Designing a minibinder against dual specificity protein phosphatase 1

Our target is dual specificity protein phosphatase 1 from the grass family, possibly a single domain of it: MLLAVEERGSFSVQWKGLYLGSVGAALNNEALKSLNITHILVVARSLNPAFPAEFTYKKIEVLDSPDTDLGKHFGECFTFIDEGICTGGNVLVHCFAGRSRSVTVILAYLMKKHQMSLQSAMSLVRSKRPQIAPNAGFISQLVNFEKSLQGLVST

Our starting binder has 64 residues: QDLKNFSDEELYELFDKIEKEYEKEIEENGTSKTFTYETMKIYLKKLGVPPENYEYIIKFLNKQ

The predicted pose of the binder on its target:
Amino acid sequence: MLLAVEERGSFSVQWKGLYLGSVGAALNNEALKSLNITHILVVARSLNPAFPAEFTYKKIEVLDSPDTDLGKHFGECFTFIDEGICTGGNVLVHCFAGRSRSVTVILAYLMKKHQMSLQSAMSLVRSKRPQIAPNAGFISQLVNFEKSLQGLVST
Amino acid sequence: QDLKNFSDEELYELFDKIEKEYEKEIEENGTSKTFTYETMKIYLKKLGVPPENYEYIIKFLNKQ
Repeated sequence: MLLAVEERGSFSVQWKGLYLGSVGAALNNEALKSLNITHILVVARSLNPAFPAEFTYKKIEVLDSPDTDLGKHFGECFTFIDEGICTGGNVLVHCFAGRSRSVTVILAYLMKKHQMSLQSAMSLVRSKRPQIAPNAGFISQLVNFEKSLQGLVST
Repeated sequence: QDLKNFSDEELYELFDKIEKEYEKEIEENGTSKTFTYETMKIYLKKLGVPPENYEYIIKFLNKQ
């Protein structure tokens, strides 16, 4: 089952429809269609689009390793997510288990797009999906990303 | 059908093992098949999971 990640309130309607899930959720064609998913962001090296004729895909080819530079991909991920939402569709962001790579992208998106601290973004996503566990390298990259967002303001 | 003995953490460790095995096979054979529920069953079998547990494990992953 897909877990929705959305901001509260009628004032943030365009943020609705951002979904986080596993490869298992991404294989469930009926659920994807029932949730009006139109865009699927795959954050994994070896997971290929399951339904390439039915959905718009982008793939970020990365392993779940502390040594993986996921932060260099944040910008292209944000562009793809915004494209899906702006065209009136819903976006699934997934990796294998939905616990680390896809979570890291979602947290970065909330921090950039909604001006959330890492702590606030983490609390929000964990409240909806208690199993999240970004690896330590990704946590470090998110801390650095937070600093860069604050540095653009404070420095 | 009942998997009360599998903790969530044991299932997450199992999924990590499955992905690592899948990545290894892709690296060695150079082909990119689409990962499917049948792919999942193949690796569950290789890891020694009894077949009566497959449906529960796949449904657990689907809920993630």

The site on the target includes the hydrophobic residues V23, L27, L47, L63 and F96, the arginines R45, R99, R101 and R129, the acidic D64, and the polar S22, S46, N48 and Q131. Most of these lie in loops. Every structure and outcome here comes from computation, with nothing measured. Each candidate is made from the running best, initially the starting binder, and is compared with it.

1. How would you characterise the effect of E19A, in the binder's first helix? Unfavourable: predicted binding suffers. The glutamate rests against target F96 and forms a salt bridge with target R101, whereas alanine keeps only the F96 contact. Binder E23 takes up a bridge to R101, and binder D16 gains one to target R99, but these apparently do not make up the difference.

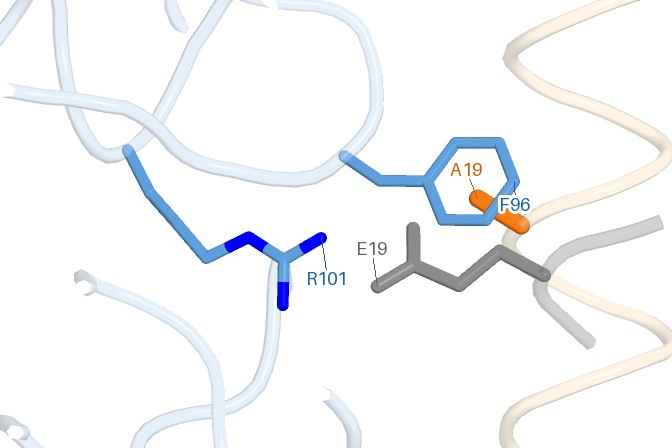
E19A beside target F96 and R101, with the old side chain in gray, the new one in orange and target residues in blue. Dashes in these pictures mark polar contacts in a single prediction; the description keeps to bonds found in a majority of the models.

2. Do E19Y, K33Y and N62V together reduce the binder's hold? Yes, the modelled hold is greatly reduced. Binder Y19 reaches target R45, L47, F96 and R101, but offers R101 only a hydrogen bond in place of the salt bridge. Binder Y33, in the loop, gains a backbone hydrogen bond to target N48, while position 62, in the third helix, switches its backbone bond from target M1 to S10. The missing charge is a plausible cause, though the three replacements cannot be separated.

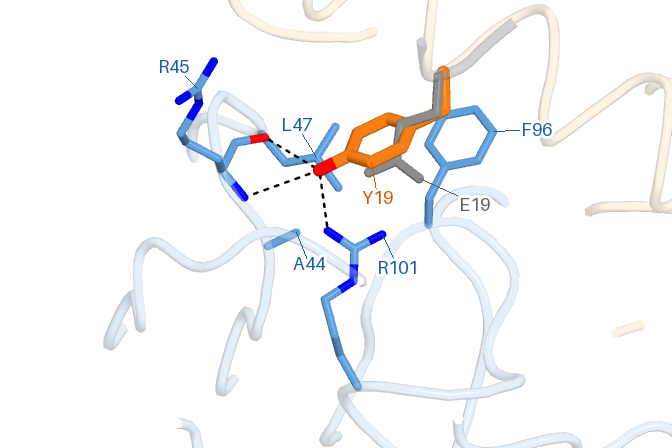
E19Y with target A44, R45, L47, F96 and R101.

3. Say we put F15M into the first helix: gain, loss, or no real change? A predicted loss. Methionine retains the phenylalanine's contact with target F96 and adds A97, but binder L61 and N62 lose packing around target S22 and G24. A flexible chain may support this surface less well than a rigid ring.

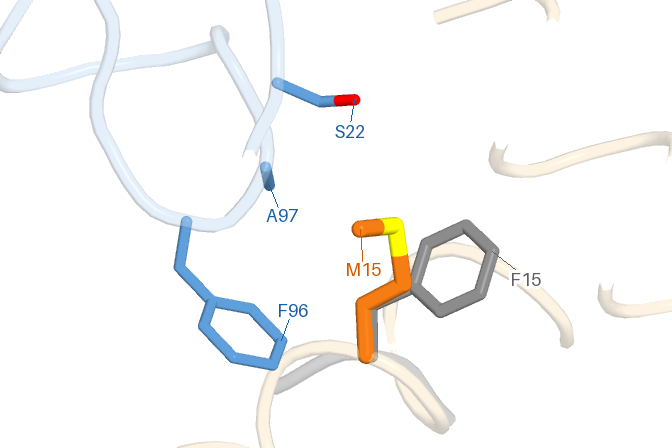
F15M near target S22, F96 and A97.

4. How would you describe the impact of E19A with Y37I? Strongly negative, by prediction. Position 19 again gives up its bridge to target R101. In the second helix, binder Y37 lies against target L27 and hydrogen-bonds to the backbone of target G24, while isoleucine only grazes L27. The drop exceeds that for E19A alone, suggesting that the tyrosine's reach or hydroxyl is useful.

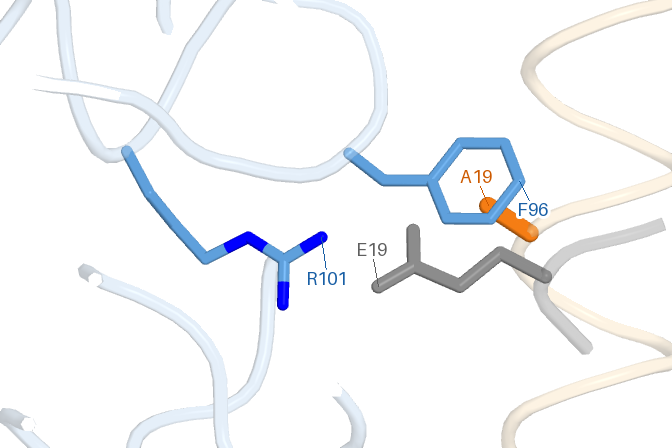
E19A facing target F96 and R101.

5. What is the effect of T36E, in the binder's loop? Unfavourable: computed binding weakens. Both side chains merely brush target L27, so their own contacts explain little. However, binder Y37, L61 and N62 all lose contacts with target G24, which hints that the threonine helps position this part of the binder.

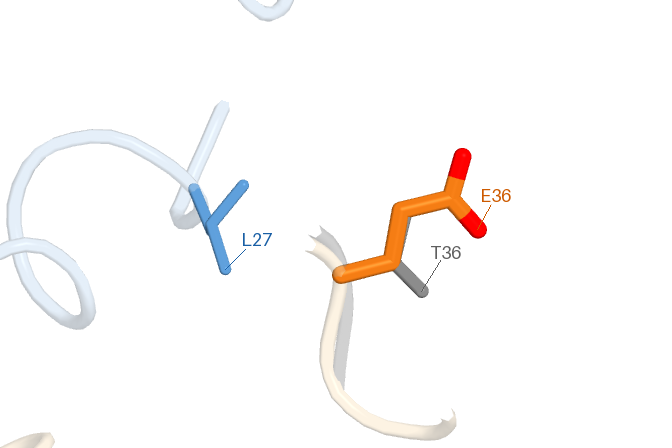
T36E next to target L27.

6. Does I26Y, late in the first helix, loosen the hold? No, the predicted hold becomes firmer. Isoleucine hardly reaches target S46, but tyrosine lies against target R45 and S46 and hydrogen-bonds to N48 and K59. A ring tipped with a hydroxyl seems to suit this polar patch. The candidate becomes the running best, carrying Y26 forward.

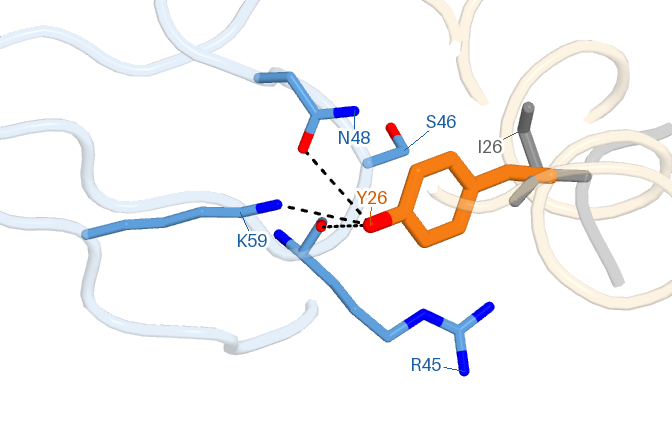
I26Y among target R45, S46, N48 and K59.

7. Suppose we combine E19A with E27K, also in the first helix: gain, loss, or neither? A large modelled loss. Position 19 loses its bridge to target R101, and position 27 exchanges a bridge to target R45 for a positive charge near that arginine. Repulsion probably compounds the lost attraction.

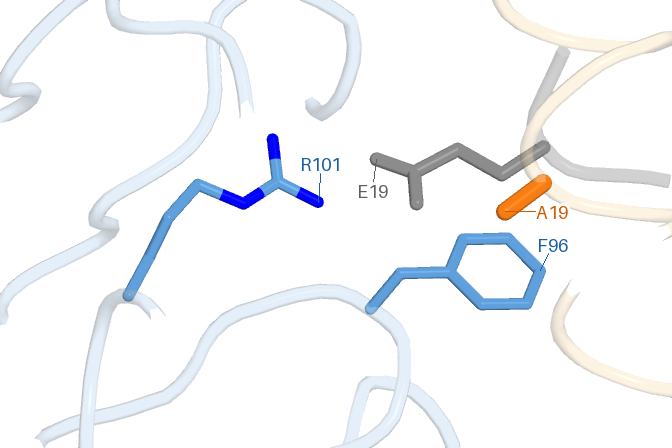
E19A shown with target F96 and R101.

8. What impact would you expect from I18W, E19I and F35V together? Severely negative, in the prediction. All three original residues touch target F96; binder E19 also bridges to target R101, and binder F35, in the loop, meets target V23 and L47. The candidate cannot be placed reliably on the target, so there are no new contacts to interpret and no single replacement to blame.

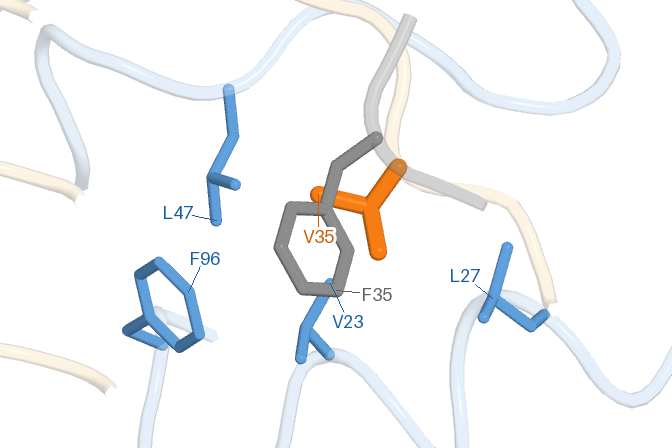
F35V with target V23, L27, L47 and F96.

9. How would you characterise T36A? Very unfavourable: predicted binding falls sharply. A faint touch on target L27 disappears, and binder Y26 trades its hydrogen bonds to target N48 and K59 for one to target E61. Since both glutamate and alanine fare poorly here, threonine may be shaping the binder's loop, although the contacts do not establish that.

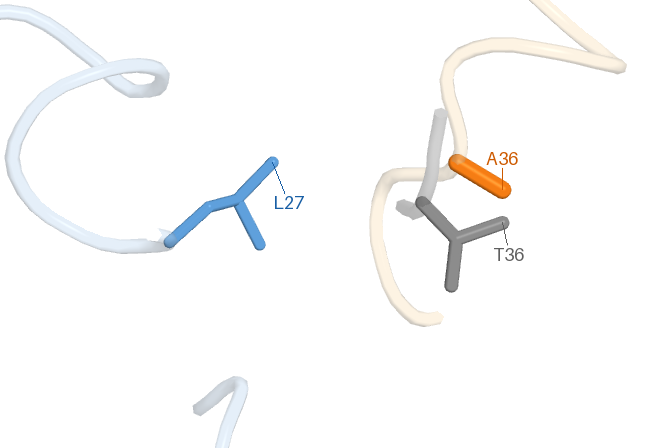
T36A beside target L27.

10. Does F15W weaken the binder's grip? Yes, the computed grip is much weaker. Tryptophan meets target F96 just as phenylalanine does, yet farther along the helix binder Y26 loses its hydrogen bonds to target N48 and K59. Perhaps the larger ring shifts how the helix sits.

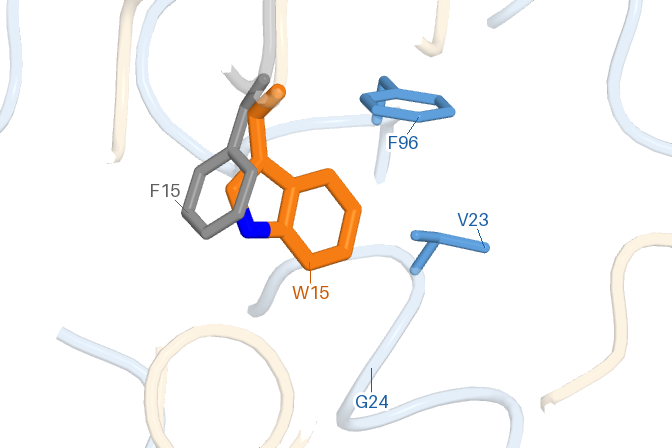
F15W near target V23, G24 and F96.

11. Say we introduce T34V and N62K: gain, loss, or no real change? A predicted gain, and both enter the running best. In the binder's loop, valine keeps threonine's contact with target A50, a nonpolar neighbour it may suit better. Binder N62 rests on target G24, whereas lysine only skims target M1, G24 and A25. Meanwhile binder Y37 gains contact with G24 and a hydrogen bond to the backbone of target N28. The benefit may be indirect, and neither replacement can claim it alone.

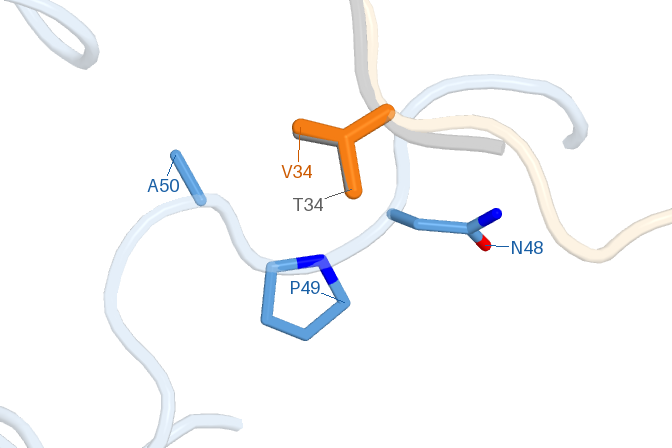
T34V alongside target N48, P49 and A50.

12. How would you describe the impact of Y12F, in the first helix? Negligible, as modelled, so the running best keeps Y12. Either ring lies against target R99 and Q131, suggesting that the hydroxyl adds little.

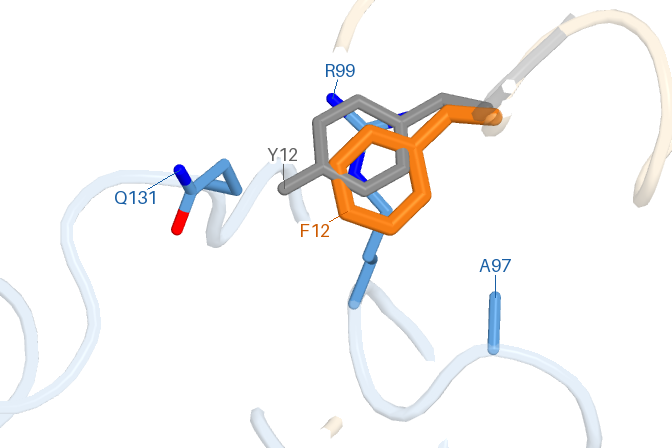
Y12F with target A97, R99 and Q131.

13. What is the effect of Y37M together with Q64E, at the binder's C-terminus? Unfavourable: predicted binding declines. Methionine still meets target L27, but loses tyrosine's packing on target G24 and its hydrogen bonds to the G24 and N28 backbones. Binder E64 retains glutamine's contacts and adds a salt bridge to target R129. The losses at position 37 plausibly outweigh that addition.

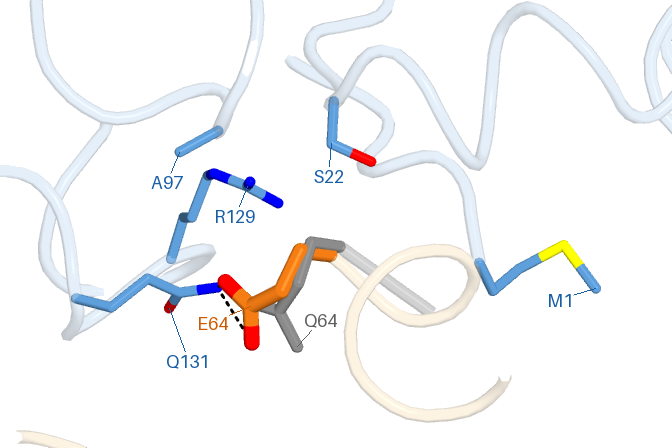
Q64E among target M1, S22, A97, R129 and Q131.

14. Do F15L, Y26I and N53D reduce the hold? No, the modelled hold becomes firmer, and all three pass into the running best. Binder L15 preserves the contact with target F96. The restored I26 leans on target R45, giving up tyrosine's contacts with target S46 and K59, while position 53, in the third helix, has no lasting target contact before or after. Binder E19 gains a hydrogen bond to S46 as binder E23 loses one. These mixed changes do not clearly explain the improvement, nor show that reversing I26Y helps by itself.

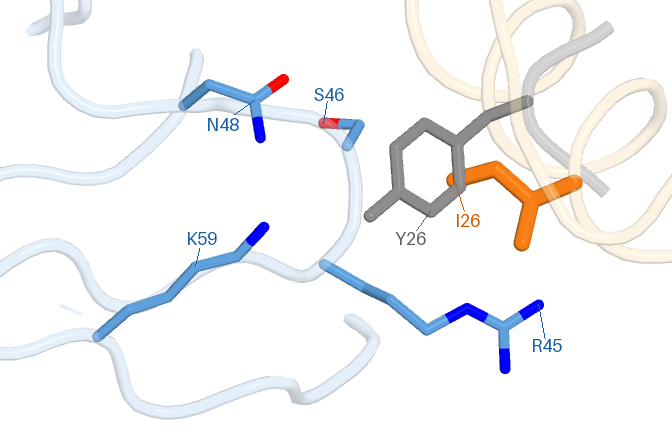
Y26I near target R45, S46, N48 and K59.

15. Suppose we make F35L: gain, loss, or neither? A large predicted loss. Phenylalanine nestles against target V23, L27, L47 and F96, and leucine scarcely reaches any of them. Being hydrophobic is apparently insufficient here, as the patch seems to need the breadth of the ring.

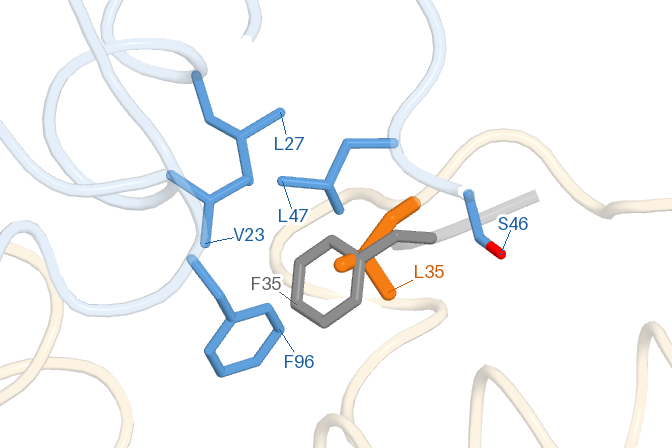
F35L with target V23, L27, S46, L47 and F96.

16. What impact would you expect from Y12D with E19W? Strongly negative, by computation. Aspartate loses the tyrosine's packing against target R99 and Q131, and only brushes R99 despite its opposite charge. Tryptophan touches target V23 and F96, but forfeits glutamate's bonds to target S46 and R101. Binder E9 also loses its bridge to R99. Either replacement could account for the drop.

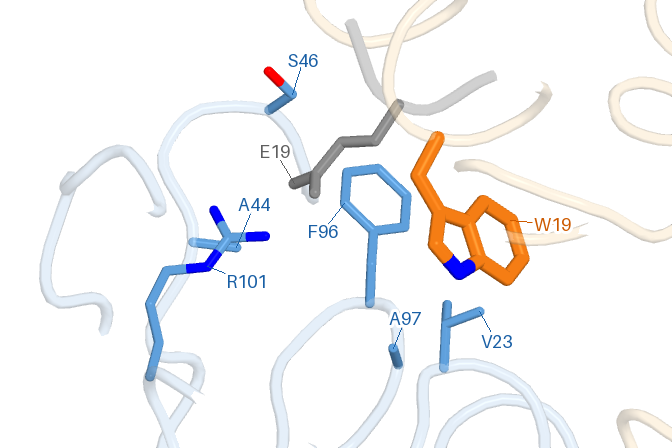
E19W among target V23, A44, S46, F96, A97 and R101.

17. How would you characterise Q64L? Neutral: predicted binding is essentially unaltered, and Q64 stays. Leucine exchanges a hydrogen bond to target Q131 for packing against target A97, while its backbone still bonds to target R129. The trade appears roughly even.

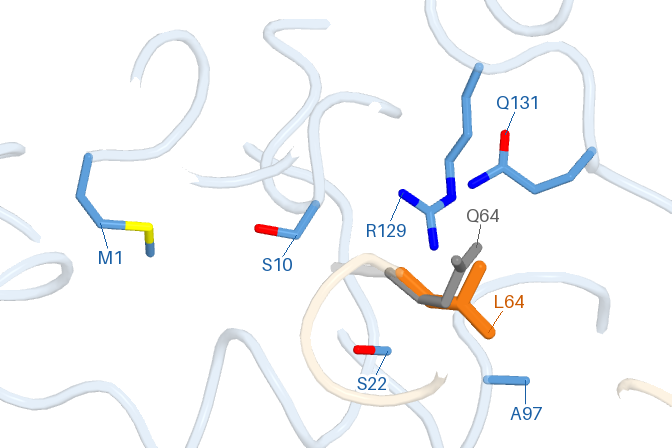
Q64L near target S22, A97, R129 and Q131.

18. Does L15M loosen the hold? Yes, the predicted hold is far weaker. Methionine keeps leucine's contact with target F96 and adds A97, but binder E19 loses its contacts with target S46 as binder Y22 and E23 regain theirs. This reshuffling hardly explains so large a fall. Still, methionine now trails both phenylalanine and leucine, so its shape or flexibility may be a poor match.

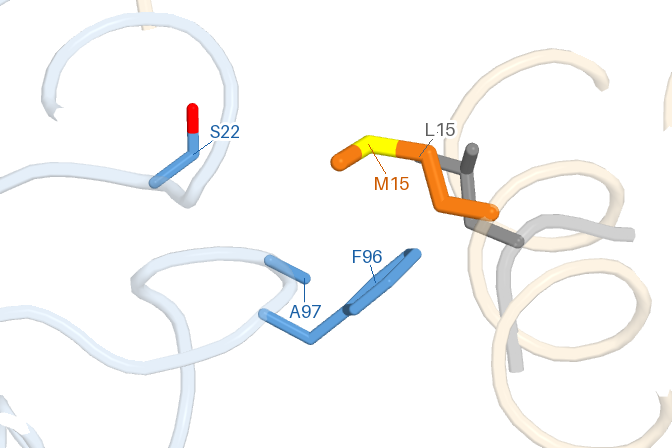
L15M beside target S22, F96 and A97.

19. Say we combine E9D, I18D and F35P: gain, loss, or no real change? A large computed loss, with no dependable placement on the target. In the running best, binder E9 bridges from the first helix to target R99, binder I18 grazes target F96, and binder F35 covers the hydrophobic patch. A shorter acid, a charge near F96 and a proline in place of the aromatic ring could each do harm.

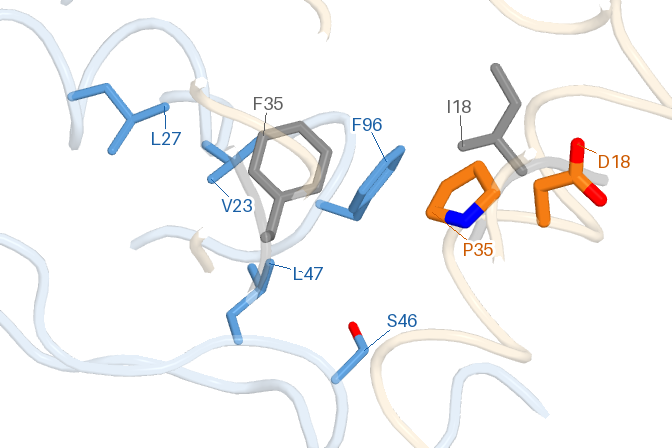
F35P and I18D laid onto the earlier design's pose, with target V23, L27, S46, L47 and F96.

The overall best is candidate 14, which differs from the start by F15L, T34V, N53D and N62K. Its interface is modelled with confidence, and its predicted binding is far better than that of the starting binder.

Its sequence is: QDLKNFSDEELYELLDKIEKEYEKEIEENGTSKVFTYETMKIYLKKLGVPPEDYEYIIKFLKKQ

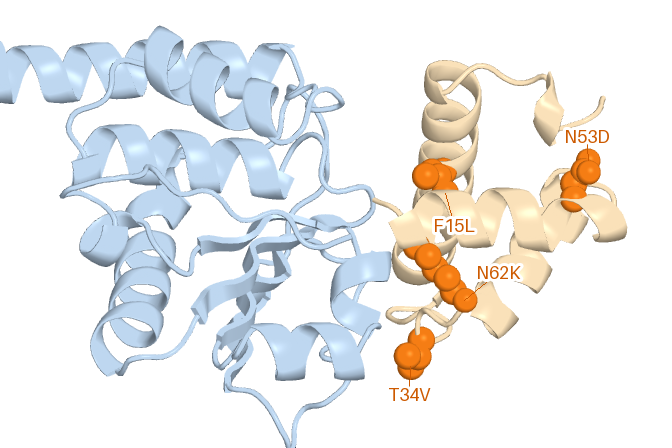
The whole final complex, with the target in pale blue, the binder in pale orange and side chains that differ from the start as orange spheres.

So what does this target want from a binder? The predictions favour a first helix that presents glutamates to the target's arginines: binder E9 to R99, E19 to R101, and E23 and E27 to R45. The evidence is strongest for E19, since every candidate that replaces it does worse. They also favour phenylalanine at binder position 35, spanning target V23, L27, L47 and F96, and leucine or phenylalanine at position 15, against F96.

Around that core, the predictions favour tyrosine or phenylalanine at binder position 12, threonine at 36 despite its faint contact, and probably tyrosine at 37. Tyrosine at 26 helps when introduced alone, although the best design has isoleucine there, and position 64 accepts glutamine or leucine. Binder V34, D53 and K62 arrive only in combinations, so their individual worth is unknown.

What the predictions disfavour is methionine or tryptophan at binder position 15, a smaller side chain at 35, alanine or glutamate at 36, loss of the acid at 19 and, less certainly, a positive charge facing target R45.